Biochemist: The target is the Holliday junction branch migration complex subunit RuvA, from Bacteria candidate phyla.

Target sequence: MIGSLKGIVSEVLPGFMLLDVDGVGYRVHASVPTLASCVSGEERRLYIHDHVREDSRDLYGFPTAADLAMFERLISISGIGPKAALTLLSVGSVEIIRRAIMAGDIALLTSVPGVGTKTAQKIVLEMKGQLVDEPGESMEDRDVVEALMSLGYASAQARAALKQVDVTVTDTSERIRLALKNLSKR

Starting minibinder sequence: SFRRRARRLFREFRRENGGKLNFKNFKKFLKNKKYYKFFFREAGGSPRKIKALARAIFYKFLLE

A model of the two together, with the target as the first chain:
Amino acid sequence: MIGSLKGIVSEVLPGFMLLDVDGVGYRVHASVPTLASCVSGEERRLYIHDHVREDSRDLYGFPTAADLAMFERLISISGIGPKAALTLLSVGSVEIIRRAIMAGDIALLTSVPGVGTKTAQKIVLEMKGQLVDEPGESMEDRDVVEALMSLGYASAQARAALKQVDVTVTDTSERIRLALKNLSKR
Amino acid sequence: SFRRRARRLFREFRRENGGKLNFKNFKKFLKNKKYYKFFFREAGGSPRKIKALARAIFYKFLLE
Repeated sequence: MIGSLKGIVSEVLPGFMLLDVDGVGYRVHASVPTLASCVSGEERRLYIHDHVREDSRDLYGFPTAADLAMFERLISISGIGPKAALTLLSVGSVEIIRRAIMAGDIALLTSVPGVGTKTAQKIVLEMKGQLVDEPGESMEDRDVVEALMSLGYASAQARAALKQVDVTVTDTSERIRLALKNLSKR
Repeated sequence: SFRRRARRLFREFRRENGGKLNFKNFKKFLKNKKYYKFFFREAGGSPRKIKALARAIFYKFLLE
């Protein structure tokens, strides 16, 4: 499973980019704002959802680990596909979408093409419980996850290692040290 | 790979700084050697993200 890609943006097309990694051109689907931020010829790292089906494989790319996490939560909901989830992340930041879910803001969610009232209600019902049941991820922890991914760890692996760190440990350096210790366990 | 290059960078730091292996000195080493381009490509120029990456490199390879 591909967790991240770093390469040269060779083309930007409607709905996806070509990301050249040592001569292999990956087709990476992304949100409109992400594609608009890409410049042909520049190097870019993207966090990847590797969407594998019986008869297809599609890569979805995100500028941050938080965007990836929100996308993966959205598509886990029955009735929400990758296209609708990308559209949600095109109309609002992760934080705006999170707040809309927690507030039960059906109107904001239904403003997105492909998201009807029933789907929006399902998002609120299912994700509000998920977001309440998970400890809030600090901005510092998001940065740590991204740093660990740069060193070759998968997003899920890095997040699990940080989750094991006692919440009373607030110093960023100590949290990173303990997370790396957790990652080295066999 | 970035990990391999980061390990080489840390080995250079260890060689030049001997028994002064702390994160404050690592930051100073990175500034003096102008390694900001190395981090900028990976972290996108965000000082917060660059600091997190530098901390991860330091603790990853300090323990090895």

Structural biologist: All structures and binding effects here are inferred by computation, not observed.

Biochemist: With the starting design as the template, can the p.Glu42Met/p.Lys49Arg candidate out-bind it?

Structural biologist: No, it is predicted to fall short. In the template, binder Glu42 on helix 3 hydrogen-bonds to target Ser150, and Lys49 on helix 4 forms a salt bridge with target Glu146. Methionine gives up the polar group, which may matter, while arginine keeps the charge. The candidate has no reliable pose, so the cause stays open.

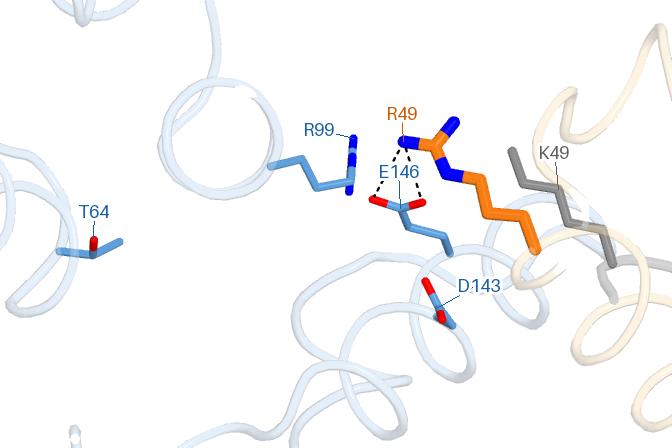
The p.Lys49Arg site with target Asp143 and Glu146, showing the old side chain in gray, the new one in orange and target residues in blue. Only one of the repeated predictions is pictured each time, with dashes for its possible hydrogen bonds; only those that persist from model to model count as bonds in the text.

Biochemist: Is binding lost with p.Phe2Gln/p.Arg55Phe/p.Lys60Leu?

Structural biologist: No, predicted binding is preserved, and the template stays. On helix 1, Phe2 rests against target Ser150 and Leu151, whereas glutamine only grazes Ser150. On helix 4, Phe55 and Leu60 pack against target Ile176 and Leu180, as their predecessors do, but give up hydrogen bonds to target Ser173 and Tyr153. Binder Glu42 loses its hydrogen bond too. New packing of binder Leu53 and Ile57 against target Leu151 may offset these losses.

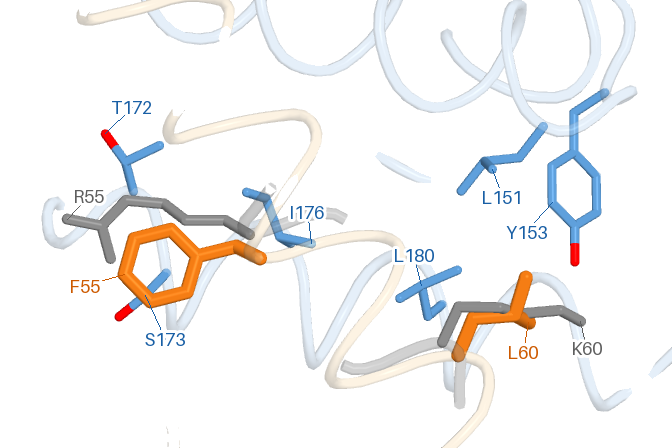
The p.Lys60Leu/p.Arg55Phe sites with target Leu151, Tyr153, Ser173, Ile176 and Leu180.

Biochemist: Tell me what p.Phe2Ser/p.Glu42Gln/p.Tyr59Asn does to affinity.

Structural biologist: It lowers the predicted affinity. The edits remove the Phe2 ring from target Leu151, neutralize the glutamate at target Ser150, and take away the Tyr59 ring that lies against target Ser173 and Arg177. Losing that much aromatic surface is a plausible cause, but no dependable pose emerges to check it.

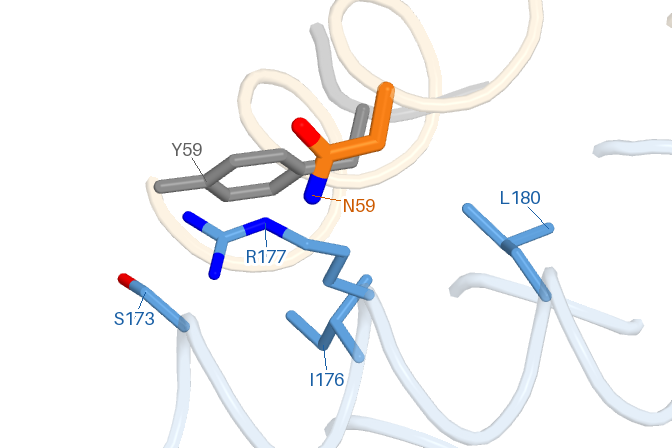
The p.Tyr59Asn site with target Ser173, Ile176, Arg177 and Leu180.

Biochemist: Is it true that p.Ala52Val/p.Leu63Met would leave binding unaffected?

Structural biologist: No, modelled binding would rise, and this becomes the template. On helix 4, Ala52 touches only target Asp143, while valine also reaches Val144, adding a nonpolar contact. Binder Tyr59 shifts its packing from target Ser173 to Ile176. Neither leucine nor methionine at 63 makes steady contact here, so valine is the likelier contributor, though the edits come together.

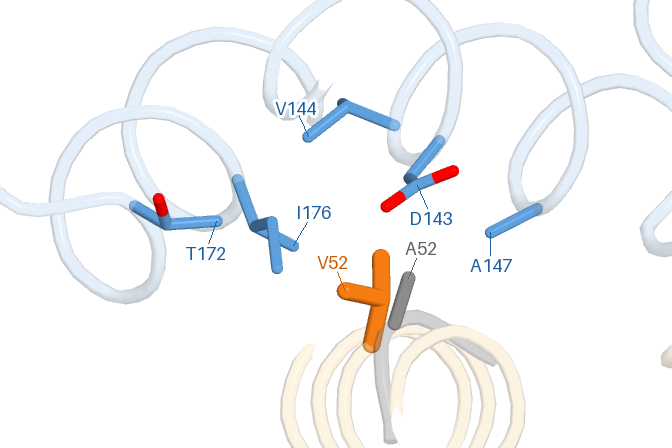
The p.Ala52Val site with target Asp143, Val144 and Ala147.

Biochemist: Does p.Lys49Arg/p.Leu53Phe bring about stronger binding than the new template's?

Structural biologist: No, computed binding weakens. Arg49 forms salt bridges with both target Asp143 and Glu146, where lysine bridges only to Glu146. Phe53 keeps leucine's contact with target Ala147 and adds Glu146. Yet binder Glu42 loses its hold on target Ser150, and Tyr59 leaves target Ile176. The bulkier pair may displace the binder enough to cost more than it adds.

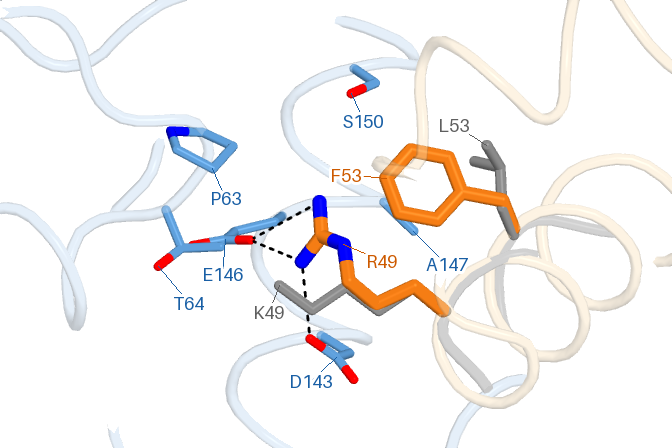
The p.Lys49Arg/p.Leu53Phe sites with target Asp143, Glu146, Ala147 and Ser150, the old binder overlaid on the new pose.

Biochemist: Up, down or flat: how does p.Ala6Val/p.Ala56Lys/p.Lys60Arg affect binding?

Structural biologist: Down, and far down, in the prediction. Binder Ala6 just brushes target Leu151. Ala56, on helix 4, faces a nonpolar patch of target Ala147, Leu151, Ile176 and Leu180, and Lys60 hydrogen-bonds to target Tyr153. A long, charged lysine probably fits that patch poorly, but with three edits and no trustworthy pose, this is only an inference.

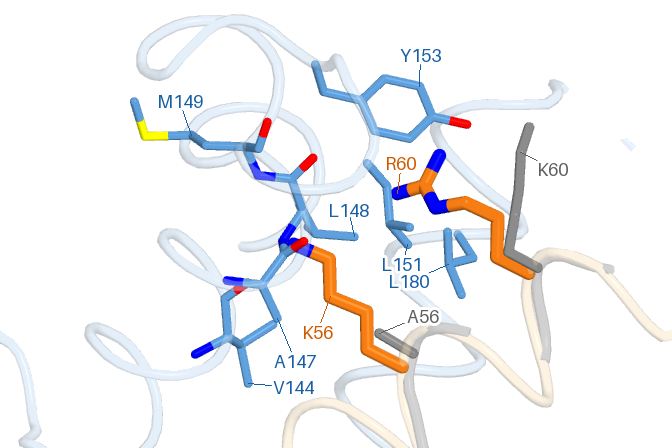
The p.Lys60Arg/p.Ala56Lys sites with target Ala147, Leu151, Tyr153 and Leu180, the variant overlaid on the earlier design's pose.

Biochemist: Can p.Leu53Ile/p.Ala56Met out-bind the template?

Structural biologist: No, it is expected to fall far short. Met56 packs against the patch that alanine only skims, and reaches target Val144 and Leu148 too. However, Ile53 hardly meets target Ala147, and binder Glu42 and Tyr59 lose packing against target Ser150 and Ile176. Methionine may wedge the helices apart, which suggests that size matters at 56 as well as charge. The branched isoleucine could also be responsible.

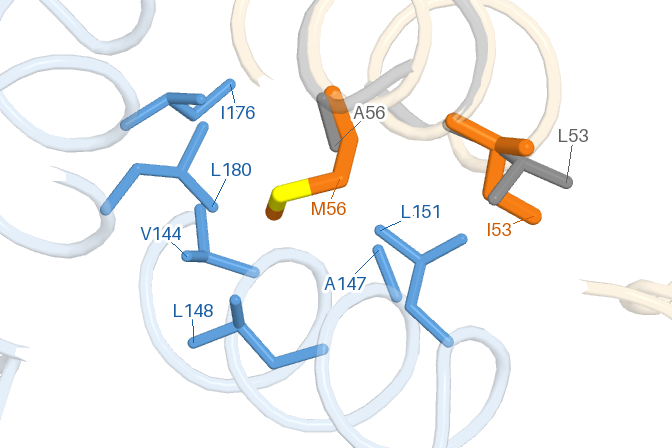
The p.Ala56Met/p.Leu53Ile sites with target Val144, Ala147, Leu148, Leu151, Ile176 and Leu180, the old binder overlaid on the new pose.

Biochemist: Is binding lost with p.Lys49Arg/p.Val52Ala?

Structural biologist: Yes, predicted binding declines sharply. Arg49 makes the same contacts as lysine, while Ala52 no longer reaches target Val144, and binder Tyr59 slips from target Ile176 back to Ser173. That fits a useful role for valine. Still, arginine at 49 appears in the two earlier losing candidates that edit this position, so it may share the cost.

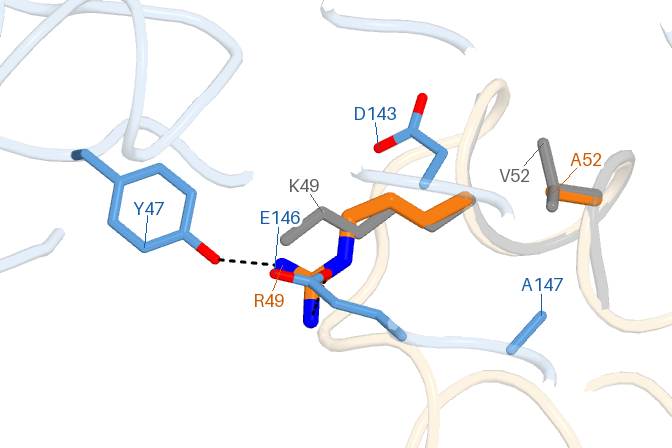
The p.Val52Ala/p.Lys49Arg sites with target Asp143, Glu146 and Ala147, the old binder overlaid on the new pose.

Biochemist: What does p.Leu53Asn/p.Glu64Gln do to affinity?

Structural biologist: It lowers the computed affinity greatly. Binder position 64, at the chain's end, has no steady contact either way. Asn53 still touches target Ala147, but offers a polar amide to a methyl group, and binder Glu42 loses its contacts with target Ser150. Glu42 also loses packing in the Phe53 and Ile53 candidates, so leucine's shape may help seat helix 3.

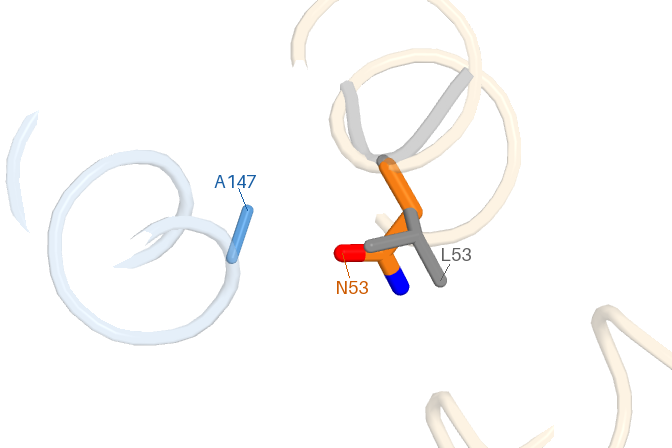
The p.Leu53Asn site with target Ala147, the old binder overlaid on the new pose.

Biochemist: Would p.Phe38Leu/p.Arg55Leu/p.Leu62Lys leave binding unaffected?

Structural biologist: Yes, essentially unaffected in the model, so the template stays. Binder positions 38 and 62 make no steady contact before or after. Leu55 gives up arginine's hydrogen bond to target Ser173 but gains packing against Ile176. Binder Tyr59 does the reverse, leaving Ile176 and hydrogen-bonding to Ser173. The two seem to trade jobs.

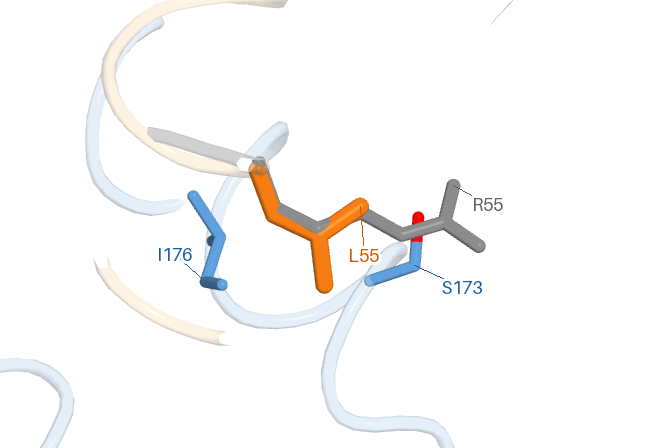
The p.Arg55Leu site with target Ser173 and Ile176.

Biochemist: Does p.Phe39Leu/p.Ile50Tyr/p.Arg55Leu bring about stronger binding?

Structural biologist: Yes, stronger binding is predicted, and all three edits enter the template. Again Leu55 covers target Ile176 while binder Tyr59 takes over the hydrogen bond to target Ser173. That trade accompanies a tie in the previous candidate, so leucine alone cannot take the credit. Binder positions 39 on helix 3 and 50 on helix 4 have no steady target contact, old or new. They might alter how the binder's helices sit together, but the contacts don't explain the gain.

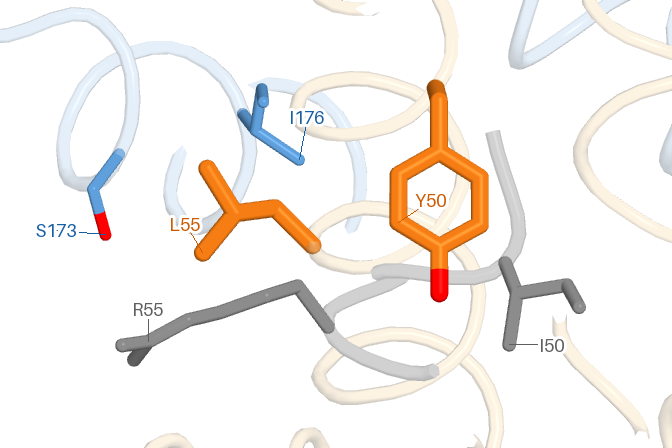
The p.Arg55Leu/p.Ile50Tyr sites with target Ser173 and Ile176.

Biochemist: Up, down or flat for p.Val52Ala/p.Leu55Lys?

Structural biologist: Down, by prediction. Ala52 again loses target Val144. Lys55 keeps leucine's packing and hydrogen-bonds to target Ser173, but binder Tyr59 loses its own bond there, so no hydrogen bond is gained overall. The missing valine contact is the thread shared with the earlier Ala52 candidate, although lysine may contribute.

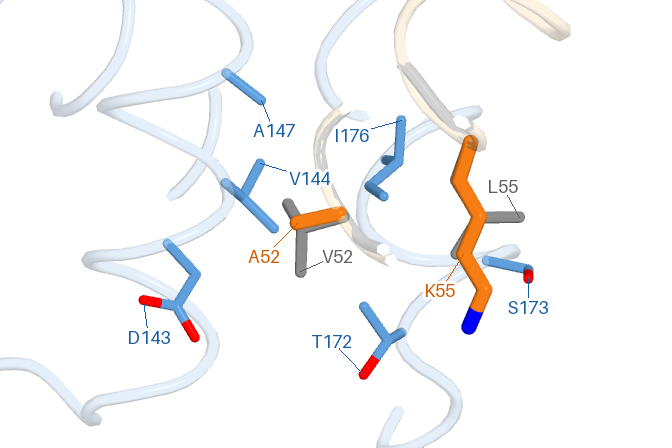
The p.Val52Ala/p.Leu55Lys sites with target Asp143, Val144, Ser173 and Ile176, the old binder overlaid on the new pose.

Biochemist: Can p.Tyr59Asp/p.Phe61Met out-bind the template?

Structural biologist: No, its modelled binding falls short. Asp59 gains a salt bridge with target Arg177 and touches Ile176, but loses the hydrogen bond to Ser173. Binder position 61 only grazes target Leu151 with either residue. As with the Asn59 candidate, a small polar side chain seems a poor replacement for the ring, even with a complementary charge.

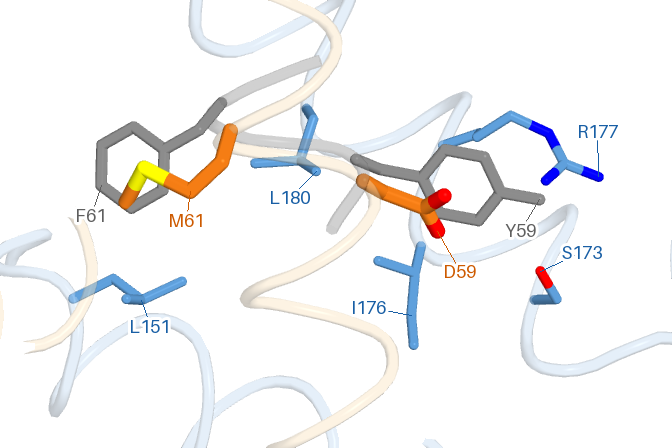
The p.Tyr59Asp/p.Phe61Met sites with target Leu151, Ser173, Ile176 and Arg177.

Biochemist: Is binding lost with p.Glu16Lys/p.Lys33Pro?

Structural biologist: No, it is predicted to hold, and the template stays. These positions, on binder helices 1 and 2, make no steady target contact before or after, which probably explains why a charge reversal and a proline are tolerated. Binder Lys49 stops packing against target Asp143 without evident cost.

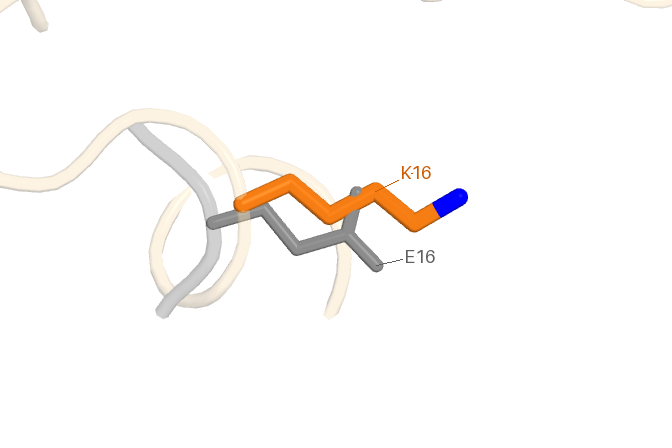
The p.Glu16Lys site, with no target residue near enough to be drawn.

Biochemist: Tell me what p.Glu16Lys/p.Lys33Pro/p.Ile57Val does to affinity.

Structural biologist: It leaves the expected affinity unchanged, so nothing is carried forward. The only difference from the previous candidate is Val57 on helix 4, which skims target Leu151 just as isoleucine does. Binder Phe61 now packs against Leu151, and binder Arg41 forms a salt bridge with target Glu43, with no net benefit. Isoleucine's extra carbon seems dispensable.

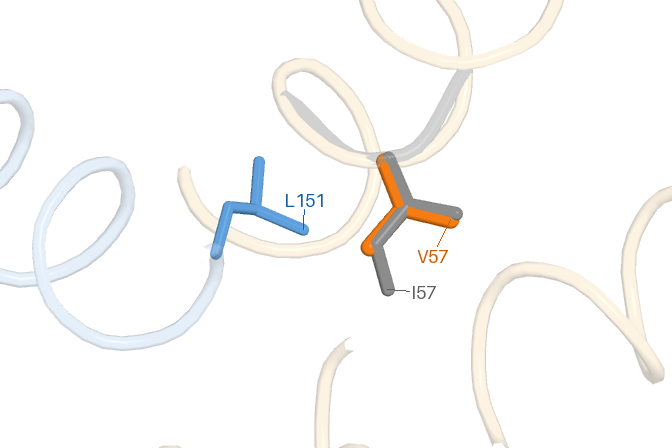
The p.Ile57Val site with target Leu151, the old binder overlaid on the new pose.

Biochemist: Is it true that p.Glu12Lys/p.Lys33Pro would leave binding unaffected?

Structural biologist: Yes, computed binding is essentially unaffected, and the template stays. Binder position 12 on helix 1, like 33, has no steady target contact with either residue. Lys49 again loses its packing against target Asp143. Added positive charge away from the interface seems to buy nothing.

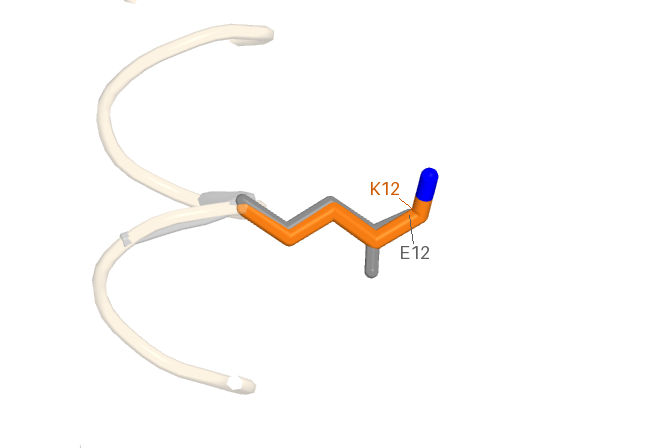
The p.Glu12Lys site, with no target residue near enough to be drawn and the old binder overlaid on the new pose.

Biochemist: Which design is best overall?

Structural biologist: The one carrying p.Phe39Leu/p.Ile50Tyr/p.Ala52Val/p.Arg55Leu/p.Leu63Met. It is predicted to bind far better than the start, with a confidently modelled interface in which binder Met63 now packs against target Leu180.

Final sequence: SFRRRARRLFREFRRENGGKLNFKNFKKFLKNKKYYKFLFREAGGSPRKYKVLALAIFYKFLME

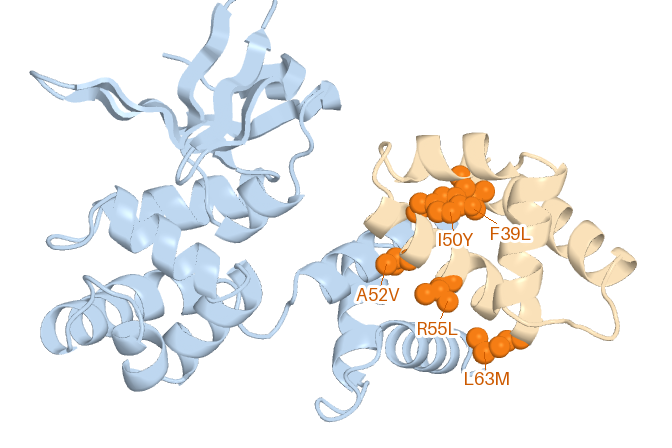
The final complex, with the target in pale blue, the binder in pale orange and side chains that differ from the start as orange spheres.

Biochemist: What does this target want from a binder?

Structural biologist: The predictions favor a closely fitted helix 4, with modest nonpolar side chains at its center: Val52 against target Val144, Leu53 against target Ala147, and a small Ala56 facing the patch around target Leu151. Leu55 suits target Ile176, though that position tolerates some variety.

Around this center, they favor keeping binder Arg48 and Lys49 paired with target Asp143 and Glu146, Tyr59 with target Ser173 and Arg177, and Lys60 with target Tyr153 and Leu180. From the other helices, Glu42 hydrogen-bonds to target Ser150, while Phe2 and Arg3 cover target Leu151.

They disfavor long side chains at binder position 56, small polar ones at 59, replacing Leu53, shrinking Val52 and putting arginine at 49, though each warning rests on combined edits. An added salt bridge or a wider contact patch is no guarantee of better predicted binding, especially when it disturbs the contacts around it.